The target is a GNAT-family acetyltransferase from Bacillota, possibly just one domain of the full protein.

Target sequence: MKFEPIDIKKHRDYIILFRRDSFVVSFGTDEEFGDEEEYLNWIKASASEFPDGFVMAWEDEIPIGQIELTIRKYEGKTIGYTNLYYLIPEKRGLGLGKELHRYALQFFRKHGISEYHLRVSPSNQ

Starting nanobody: DVQLQASGGGSVQAGGSLRLSCVASQNISSFYLMGWYRQVPGSQRERVALITSRVTAYAGSVEGRFTISRDNAKNSIYLQMNNLKPEDSAVYYCRAPRRREYWGQGTQVTVSS

Co-folded model of the target and the binder:
Amino acid sequence: MKFEPIDIKKHRDYIILFRRDSFVVSFGTDEEFGDEEEYLNWIKASASEFPDGFVMAWEDEIPIGQIELTIRKYEGKTIGYTNLYYLIPEKRGLGLGKELHRYALQFFRKHGISEYHLRVSPSNQ
Amino acid sequence: DVQLQASGGGSVQAGGSLRLSCVASQNISSFYLMGWYRQVPGSQRERVALITSRVTAYAGSVEGRFTISRDNAKNSIYLQMNNLKPEDSAVYYCRAPRRREYWGQGTQVTVSS
């Protein structure tokens, strides 16, 4: 599994469908996904600050997942957040969630973050 | 490499229906995402409908009128287009994206008022 920064121009369709399926997994529906352009603009803005927090997971030629990580100040502390851990259905239940988690921990360590709120995706259980 | 052949285009009156087909040269069960796109001369290609093993997505302008479907046994995806409008006139392309972008040659749809 190889992690590369999200390319909105090339992979818009994957980015949207991965996020919609994450809503289906978490909420049983993607009706609360909201506006696609607002989501993509949020990625673009957030990735400009920390590009390595917004990555697509690849197996050779196929995108198989996505990670979205943010760093925010809260009450004078700098805290990490996992906004998305996603794997396509065909790659769930194979232990690949550990690789997503390892990437997130390395990202937070690289940026000096010791306090973070990680969400375990149902696809990784 | 994968070859995609789109067919089923033609001329219809507004309010009519067409069904597009796209046949792949390889087993499509190995593709997670497939889709239909369209282009009018002088414009960029635009998304019409996407399908995965789990979800579909549609452009707002076609939602409720168009239905994408997938038949892995026939190595095909389809686009059922109902209640066609003149603004639906375009060349329709199928796509089976990987790291490299790969497109079919397209099929012309012309809707007269």

The site spans the target helix bearing D13, Y14, L17 and R20, a strand-and-loop patch with E4, W58 and E61, and an edge at P89 and E90. Numbering is sequential along each chain and follows no antibody scheme. All structures and outcomes here are computed predictions; none was measured.

The first variant is L50N, at a CDR2 leucine resting on target D13 and L17. Versus the starting design, it is predicted to be the stronger binder, and it becomes the baseline on which the next mutations are made. Asparagine keeps both contacts and adds a hydrogen bond to D13, plausibly suiting that carboxylate better than a hydrocarbon does.

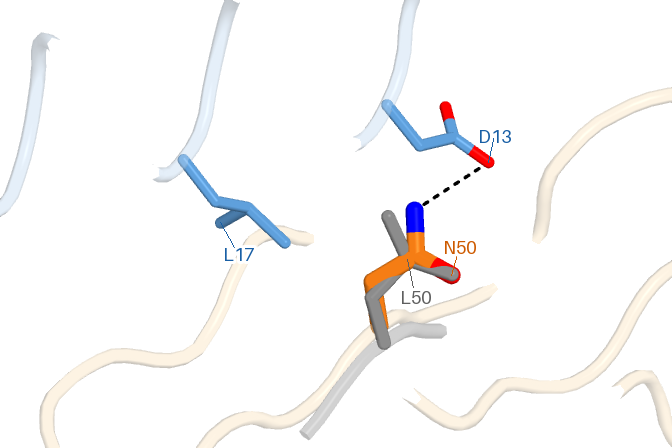
L50N beside target D13 and L17, with the old side chain gray, the new one orange and target residues blue. In every panel, a dashed line is a polar contact in that particular model; the discussion ignores those that don't recur across predictions.

S53G+R95W+R98Y+R100Y replaces a CDR2 serine hydrogen-bonded to target E90 and three CDR3 arginines: R95 pairs with target D13, while R98 lies against target E61 and R100 grazes it. The binder ends up with far worse predicted binding. No reliable pose emerges, though stripping positive charge from a loop facing acidic residues is a likely cause.

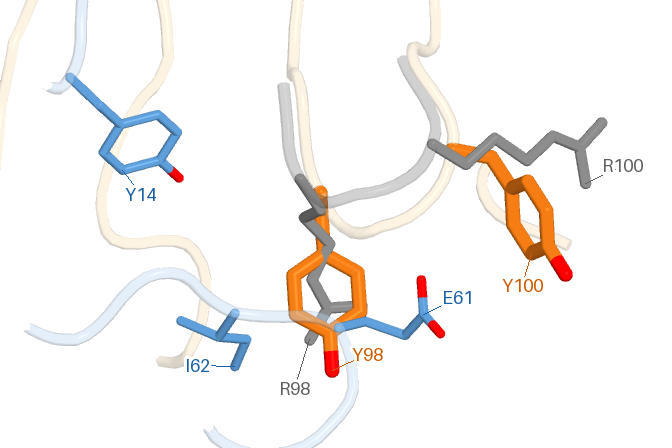
R98Y+R100Y overlaid on the baseline pose, near target Y14, E61 and I62.

S30W+R54F changes a CDR1 serine that skims target I62 and a CDR2 arginine that touches P89 and salt-bridges D21. The pair pushes predicted binding sharply downward. The binder cannot be placed with confidence, so added bulk and the lost salt bridge both remain suspects.

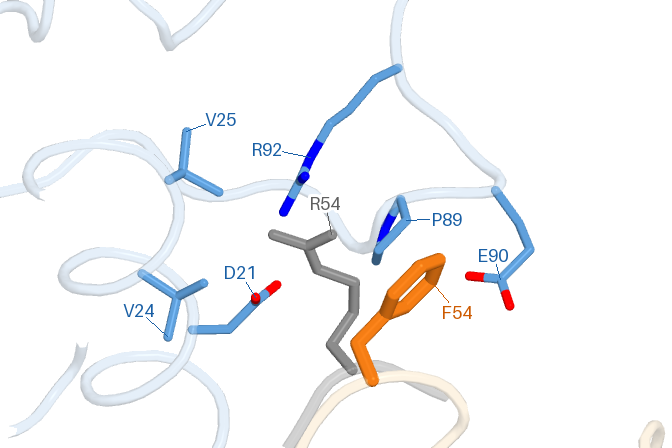
R54F among target D21, P89, E90 and R92.

L33M+T56F alters a CDR1 leucine lying on target D13, Y14 and L17, and a CDR2 threonine just reaching L17 and R20. Versus the baseline, the variant is expected to bind about equally well. Methionine reproduces the leucine's contacts and phenylalanine stays peripheral, apparently adding little. Neither is kept.

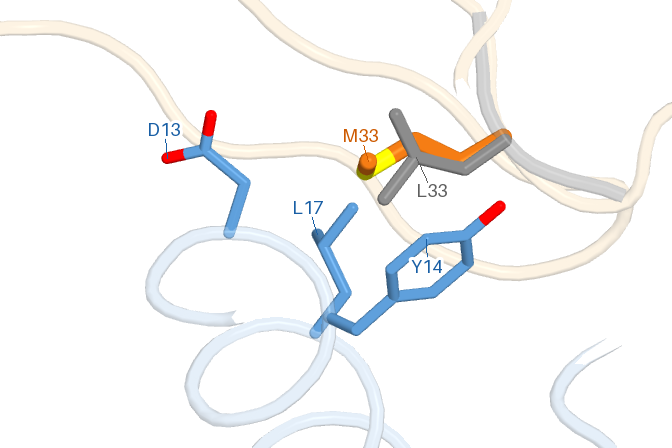
L33M against target D13, Y14 and L17.

A57L enlarges a CDR2 alanine that only brushes target L17, R20 and E36. The binder ends up binding worse in the prediction. Leucine settles on L17 and R20, but binder Y32 loses its packing on target Y14 and F18 and its hydrogen bond to Y86, which may outweigh the gain.

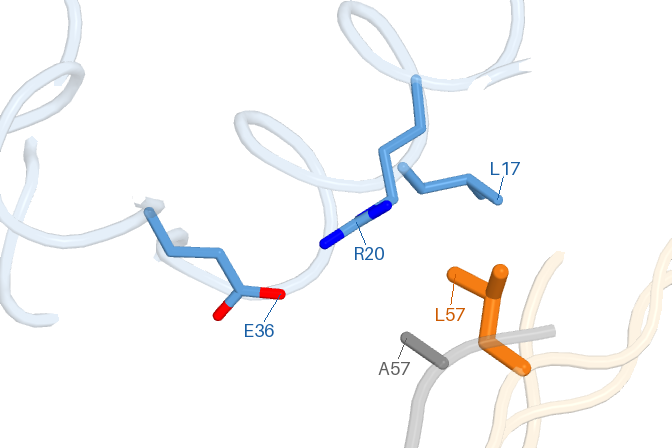
A57L near target L17, R20 and E36.

S53G, on its own, removes the hydroxyl bonded to target E90. Predicted binding basically goes nowhere, and serine stays. Glycine makes no lasting contact, suggesting that this hydrogen bond is worth little.

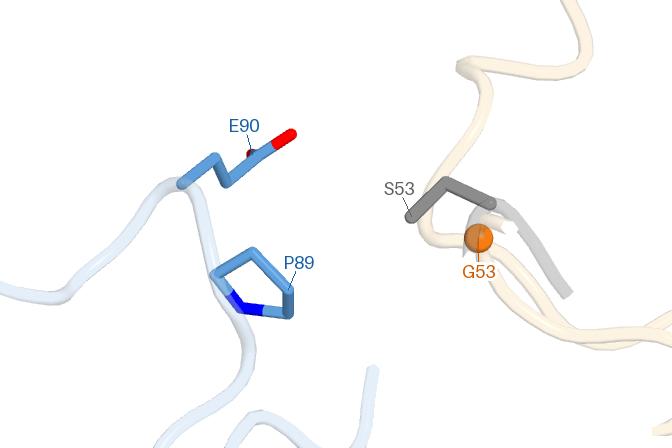
S53G beside target P89 and E90.

A57L+P97Q revisits the lightly engaged alanine and replaces a CDR3 proline that holds target Y14 through packing and a backbone hydrogen bond. This variant is the stronger predicted binder, and both mutations join the baseline. Leucine again covers target L17 and R20, while glutamine keeps the Y14 contacts and bonds to the backbone of target K10. Since A57L alone is unfavorable, P97Q appears to make the difference, perhaps through that new bond.

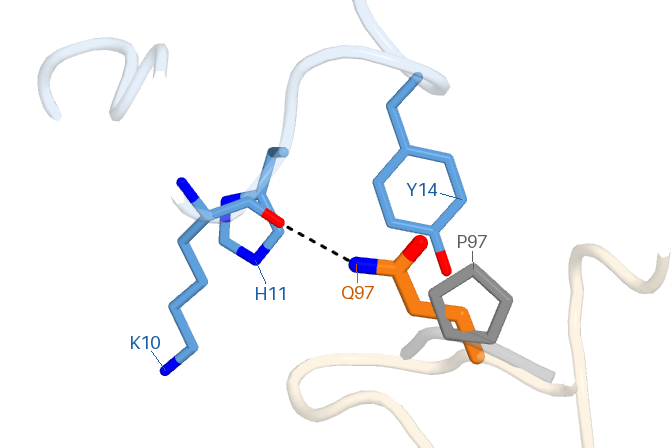
P97Q with target K10, H11 and Y14.

In Y32R+L33D+R54K+Y58E, the outgoing tyrosine at 32 lies among target Y14, F18, I62, P63 and I88. Binder L33 covers target D13 and Y14, R54 leans on P89 and E90, and Y58 skims R20. Modelled binding ends up far worse, with no dependable pose. Charges on a largely nonpolar patch, including an aspartate beside target D13, could be responsible, but no mutation is isolated.

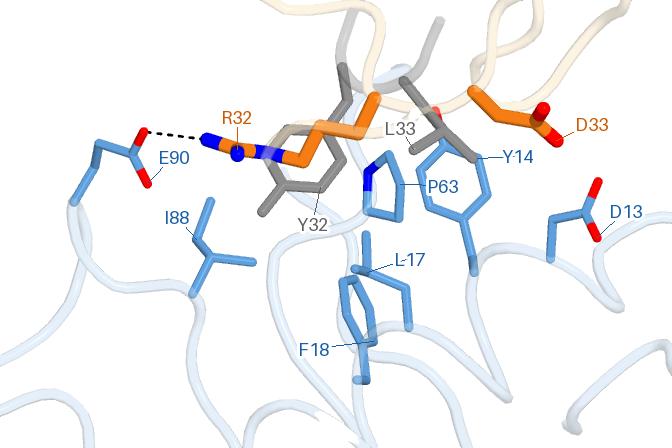
Y32R+L33D around target D13, Y14, F18, P63 and I88.

L33K+R99W replaces the leucine on target D13 and Y14 and a CDR3 arginine that salt-bridges E4 and E61, lies on W58 and bonds to the D60 backbone. This drives predicted binding steeply down. The binder adopts a different pose, with K33 disengaged and W99 against target F23, F33, E38, Y39 and W42. The original site has probably lost an anchor for which the new aromatic contacts cannot compensate.

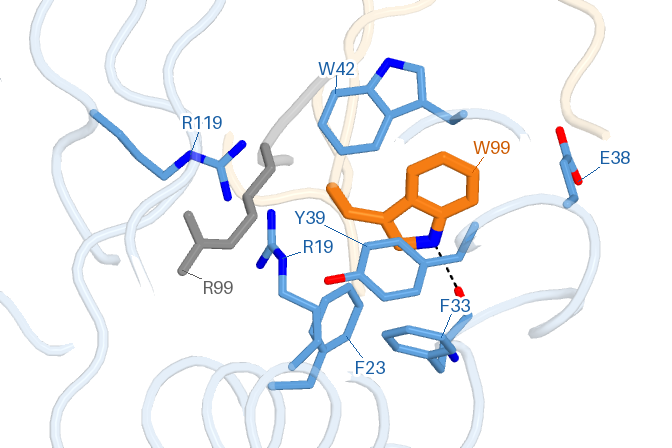
R99W near target F23, F33, Y39 and W42, with the baseline binder overlaid on the variant's pose.

N50K changes an asparagine that now only grazes target D13. Versus the baseline, the variant is predicted to be much the weaker binder. Lysine does form a salt bridge with D13, while binder Y37 loses its packing there and Y32 shifts. The contacts do not readily explain so large a loss; crowding around an aspartate already paired with binder R95 is one possibility.

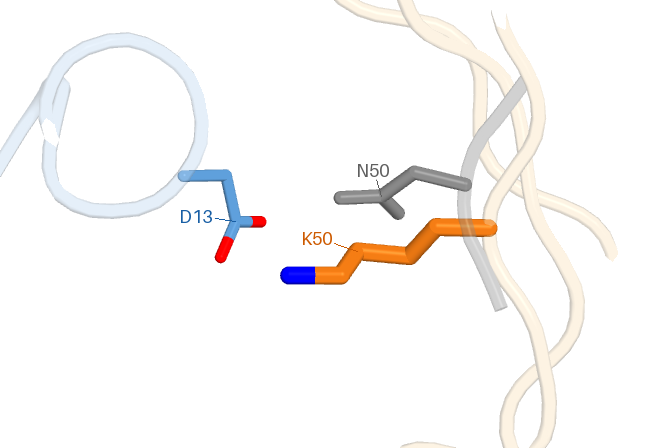
N50K next to target D13.

Y32G+S53T+L57M+R98T removes the tyrosine from the patch around target F18 and I62, and replaces the serine bonded to E90, the leucine on L17 and R20, and the arginine against E61. The binder ends up with better predicted binding, and all four mutations carry forward. M57 extends to target I16, binder T52 gains contact with L17, and T98 keeps a backbone bond to Y14, while G32 and T53 hardly touch the target. Losing the ring may let the loops settle better, but this variant cannot assign credit.

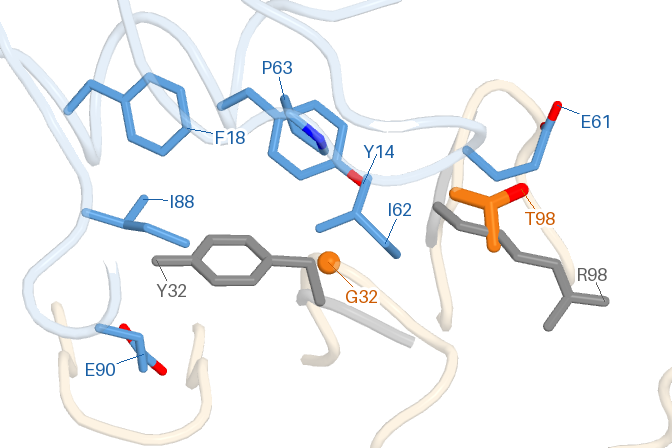
Y32G+R98T with target Y14, F18, E61, I62 and P63.

R95G+R99T takes away the arginines paired with target D13 and with E4 and E61, respectively. It pushes computed binding far downward. No trustworthy pose remains, consistent with these salt bridges helping to position CDR3.

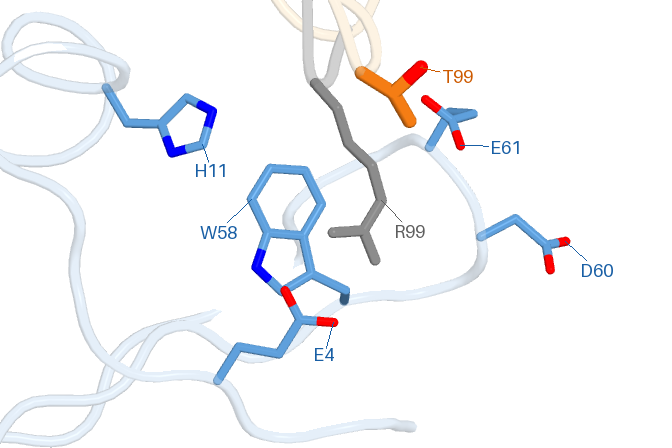
R99T overlaid on the baseline pose, near target E4, W58, D60 and E61.

M57A+Q97E trims the methionine on target I16, L17 and R20 and swaps the glutamine bonded to the K10 backbone. The variant is expected to bind far more weakly than the baseline. Alanine scarcely reaches L17, glutamate bonds to target H11 instead of K10, and binder T98 and R99 each lose a backbone bond. Lost packing and a carboxylate's inability to donate a hydrogen bond may both contribute.

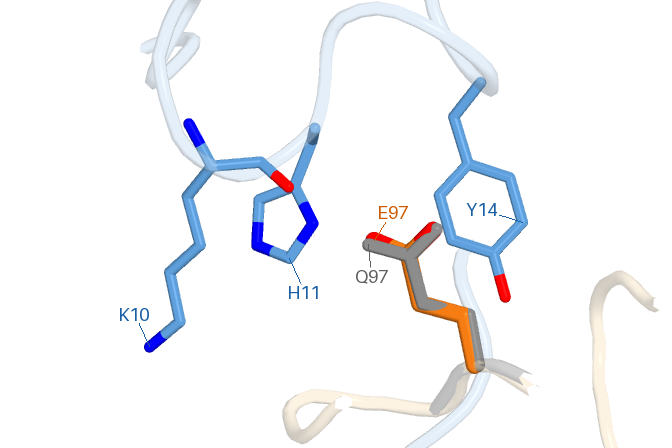
Q97E beside target K10, H11 and Y14.

M57L returns leucine to the position covering target I16, L17 and R20. The binder ends up about as good as before in the prediction, and methionine stays. Leucine holds L17 and R20 without I16, so the extra reach seems dispensable.

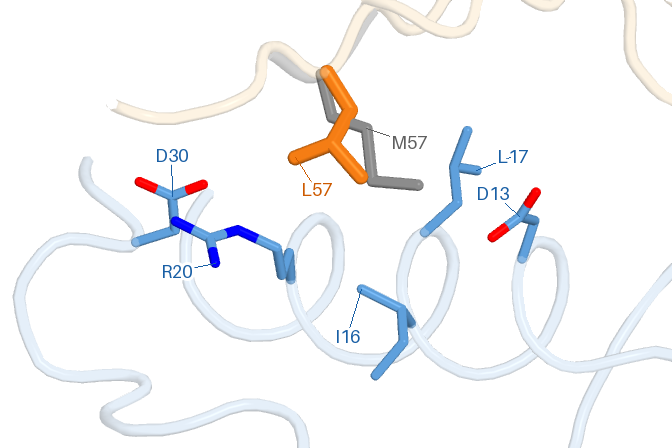
M57L near target I16, L17 and R20.

T98R restores arginine where threonine bonds to target Y14 through the backbone. Predicted binding barely moves, and threonine is retained. The bond persists and contact with target E61 returns, suggesting that the main chain matters more here than the side chain.

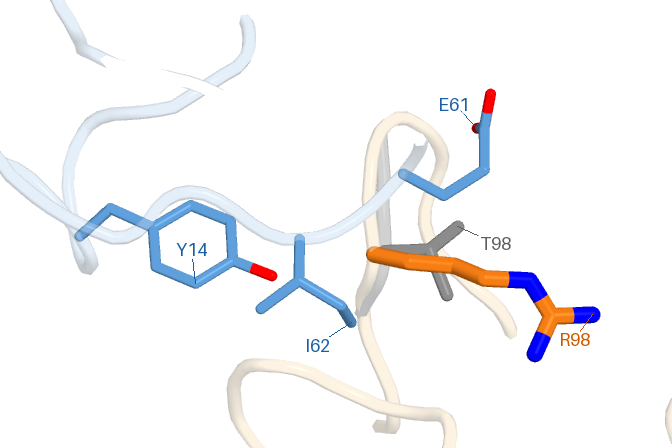
T98R with target Y14, E61 and I62.

T53S reverts the threonine that skims target E90. Versus the baseline, it is modelled as an equally good binder and is not adopted. The E90 hydrogen bond returns, again without evident benefit. With the reversions at 53, 57 and 98 each neutral, Y32G is the likeliest source of that group's gain, although it is never tested alone.

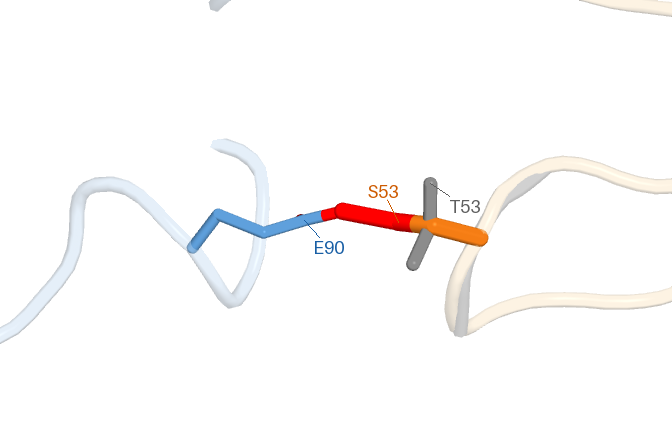
T53S beside target E90.

R95S+R99S puts serines in place of the arginines that bridge to target D13, E4 and E61. Predicted binding ends up worse. S95 has no stable partner, whereas S99 keeps its backbone bonds, touches target W58 and hydrogen-bonds to E61. Small polar residues can apparently preserve the pose without making up for the salt bridges.

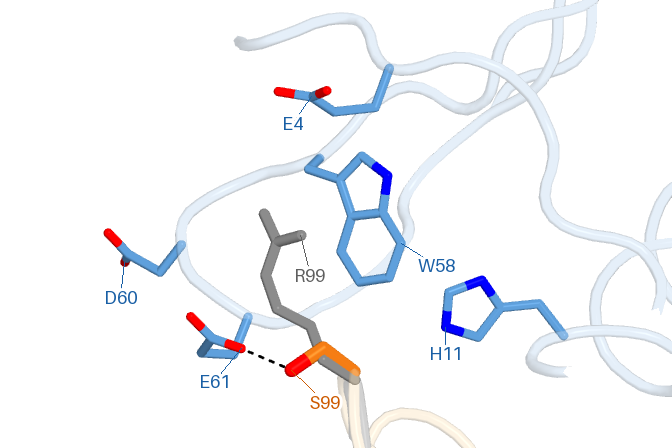
R99S among target E4, H11, W58, D60 and E61.

S30R+F31P+L33M+M57E changes two CDR1 residues that brush target I62, the leucine on D13 and Y14, and the methionine on I16, L17 and R20. Together they send predicted binding sharply downward. P31 and M33 gain contacts, but E57 gives up the helix packing and sits near the like-charged target E36. That makes M57E a plausible cause, though its effect is not separated from the others.

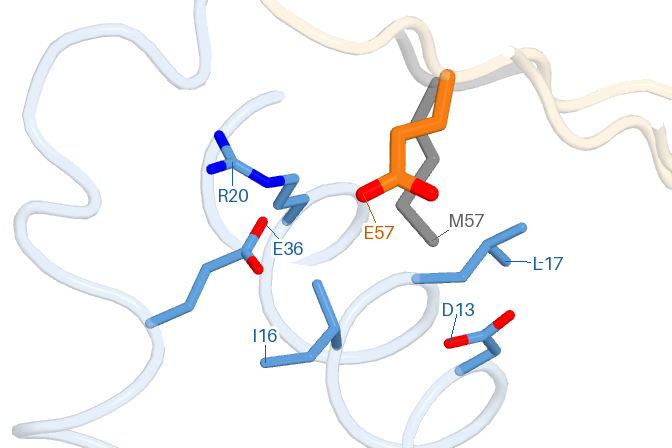
M57E near target I16, L17, R20 and E36.

The best design overall is Y32G+L50N+S53T+A57M+P97Q+R98T. It is predicted to bind far better than the starting nanobody, with a confidently modelled interface.

Final sequence: DVQLQASGGGSVQAGGSLRLSCVASQNISSFGLMGWYRQVPGSQRERVANITTRVTMYAGSVEGRFTISRDNAKNSIYLQMNNLKPEDSAVYYCRAQTRREYWGQGTQVTVSS

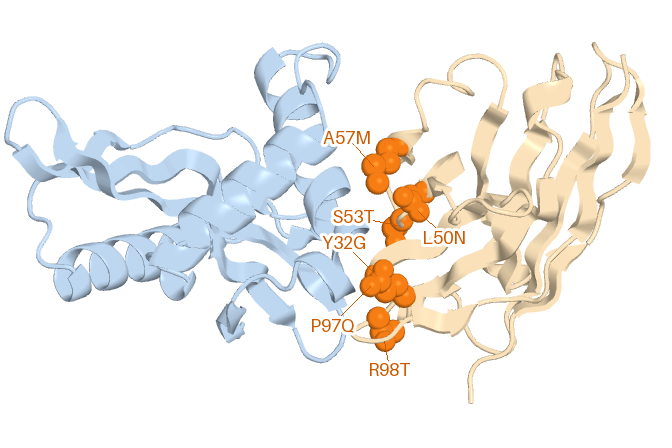
The final complex, with the target pale blue, the binder pale orange and side chains that differ from the start shown as orange spheres.

The predictions favor a binder anchored through CDR3, with arginine at 95 for target D13 and arginine at 99 for target E4, E61 and W58. Between them, they favor a neutral hydrogen-bond donor, glutamine, at 97 for the target K10 backbone, along with main-chain bonds from 97 and 98 to target Y14. Along the target helix, the preferred binder residues are leucine or methionine at 33, a small polar asparagine at 50 and, once Q97 is present, methionine or leucine at 57. Framework Y37 and R47 meet target D13 and E36, while binder R54 and V55 cover target P89. Binder position 32 needs no aromatic ring, and 53 and 98 tolerate some variation.

The predictions argue against lysine at 50 and against removing both anchoring arginines. On the weaker evidence of combined mutations, they also disfavor acidic residues at 33, 57 or 97, lysine at 33, and aromatics at 54, 95 or 99.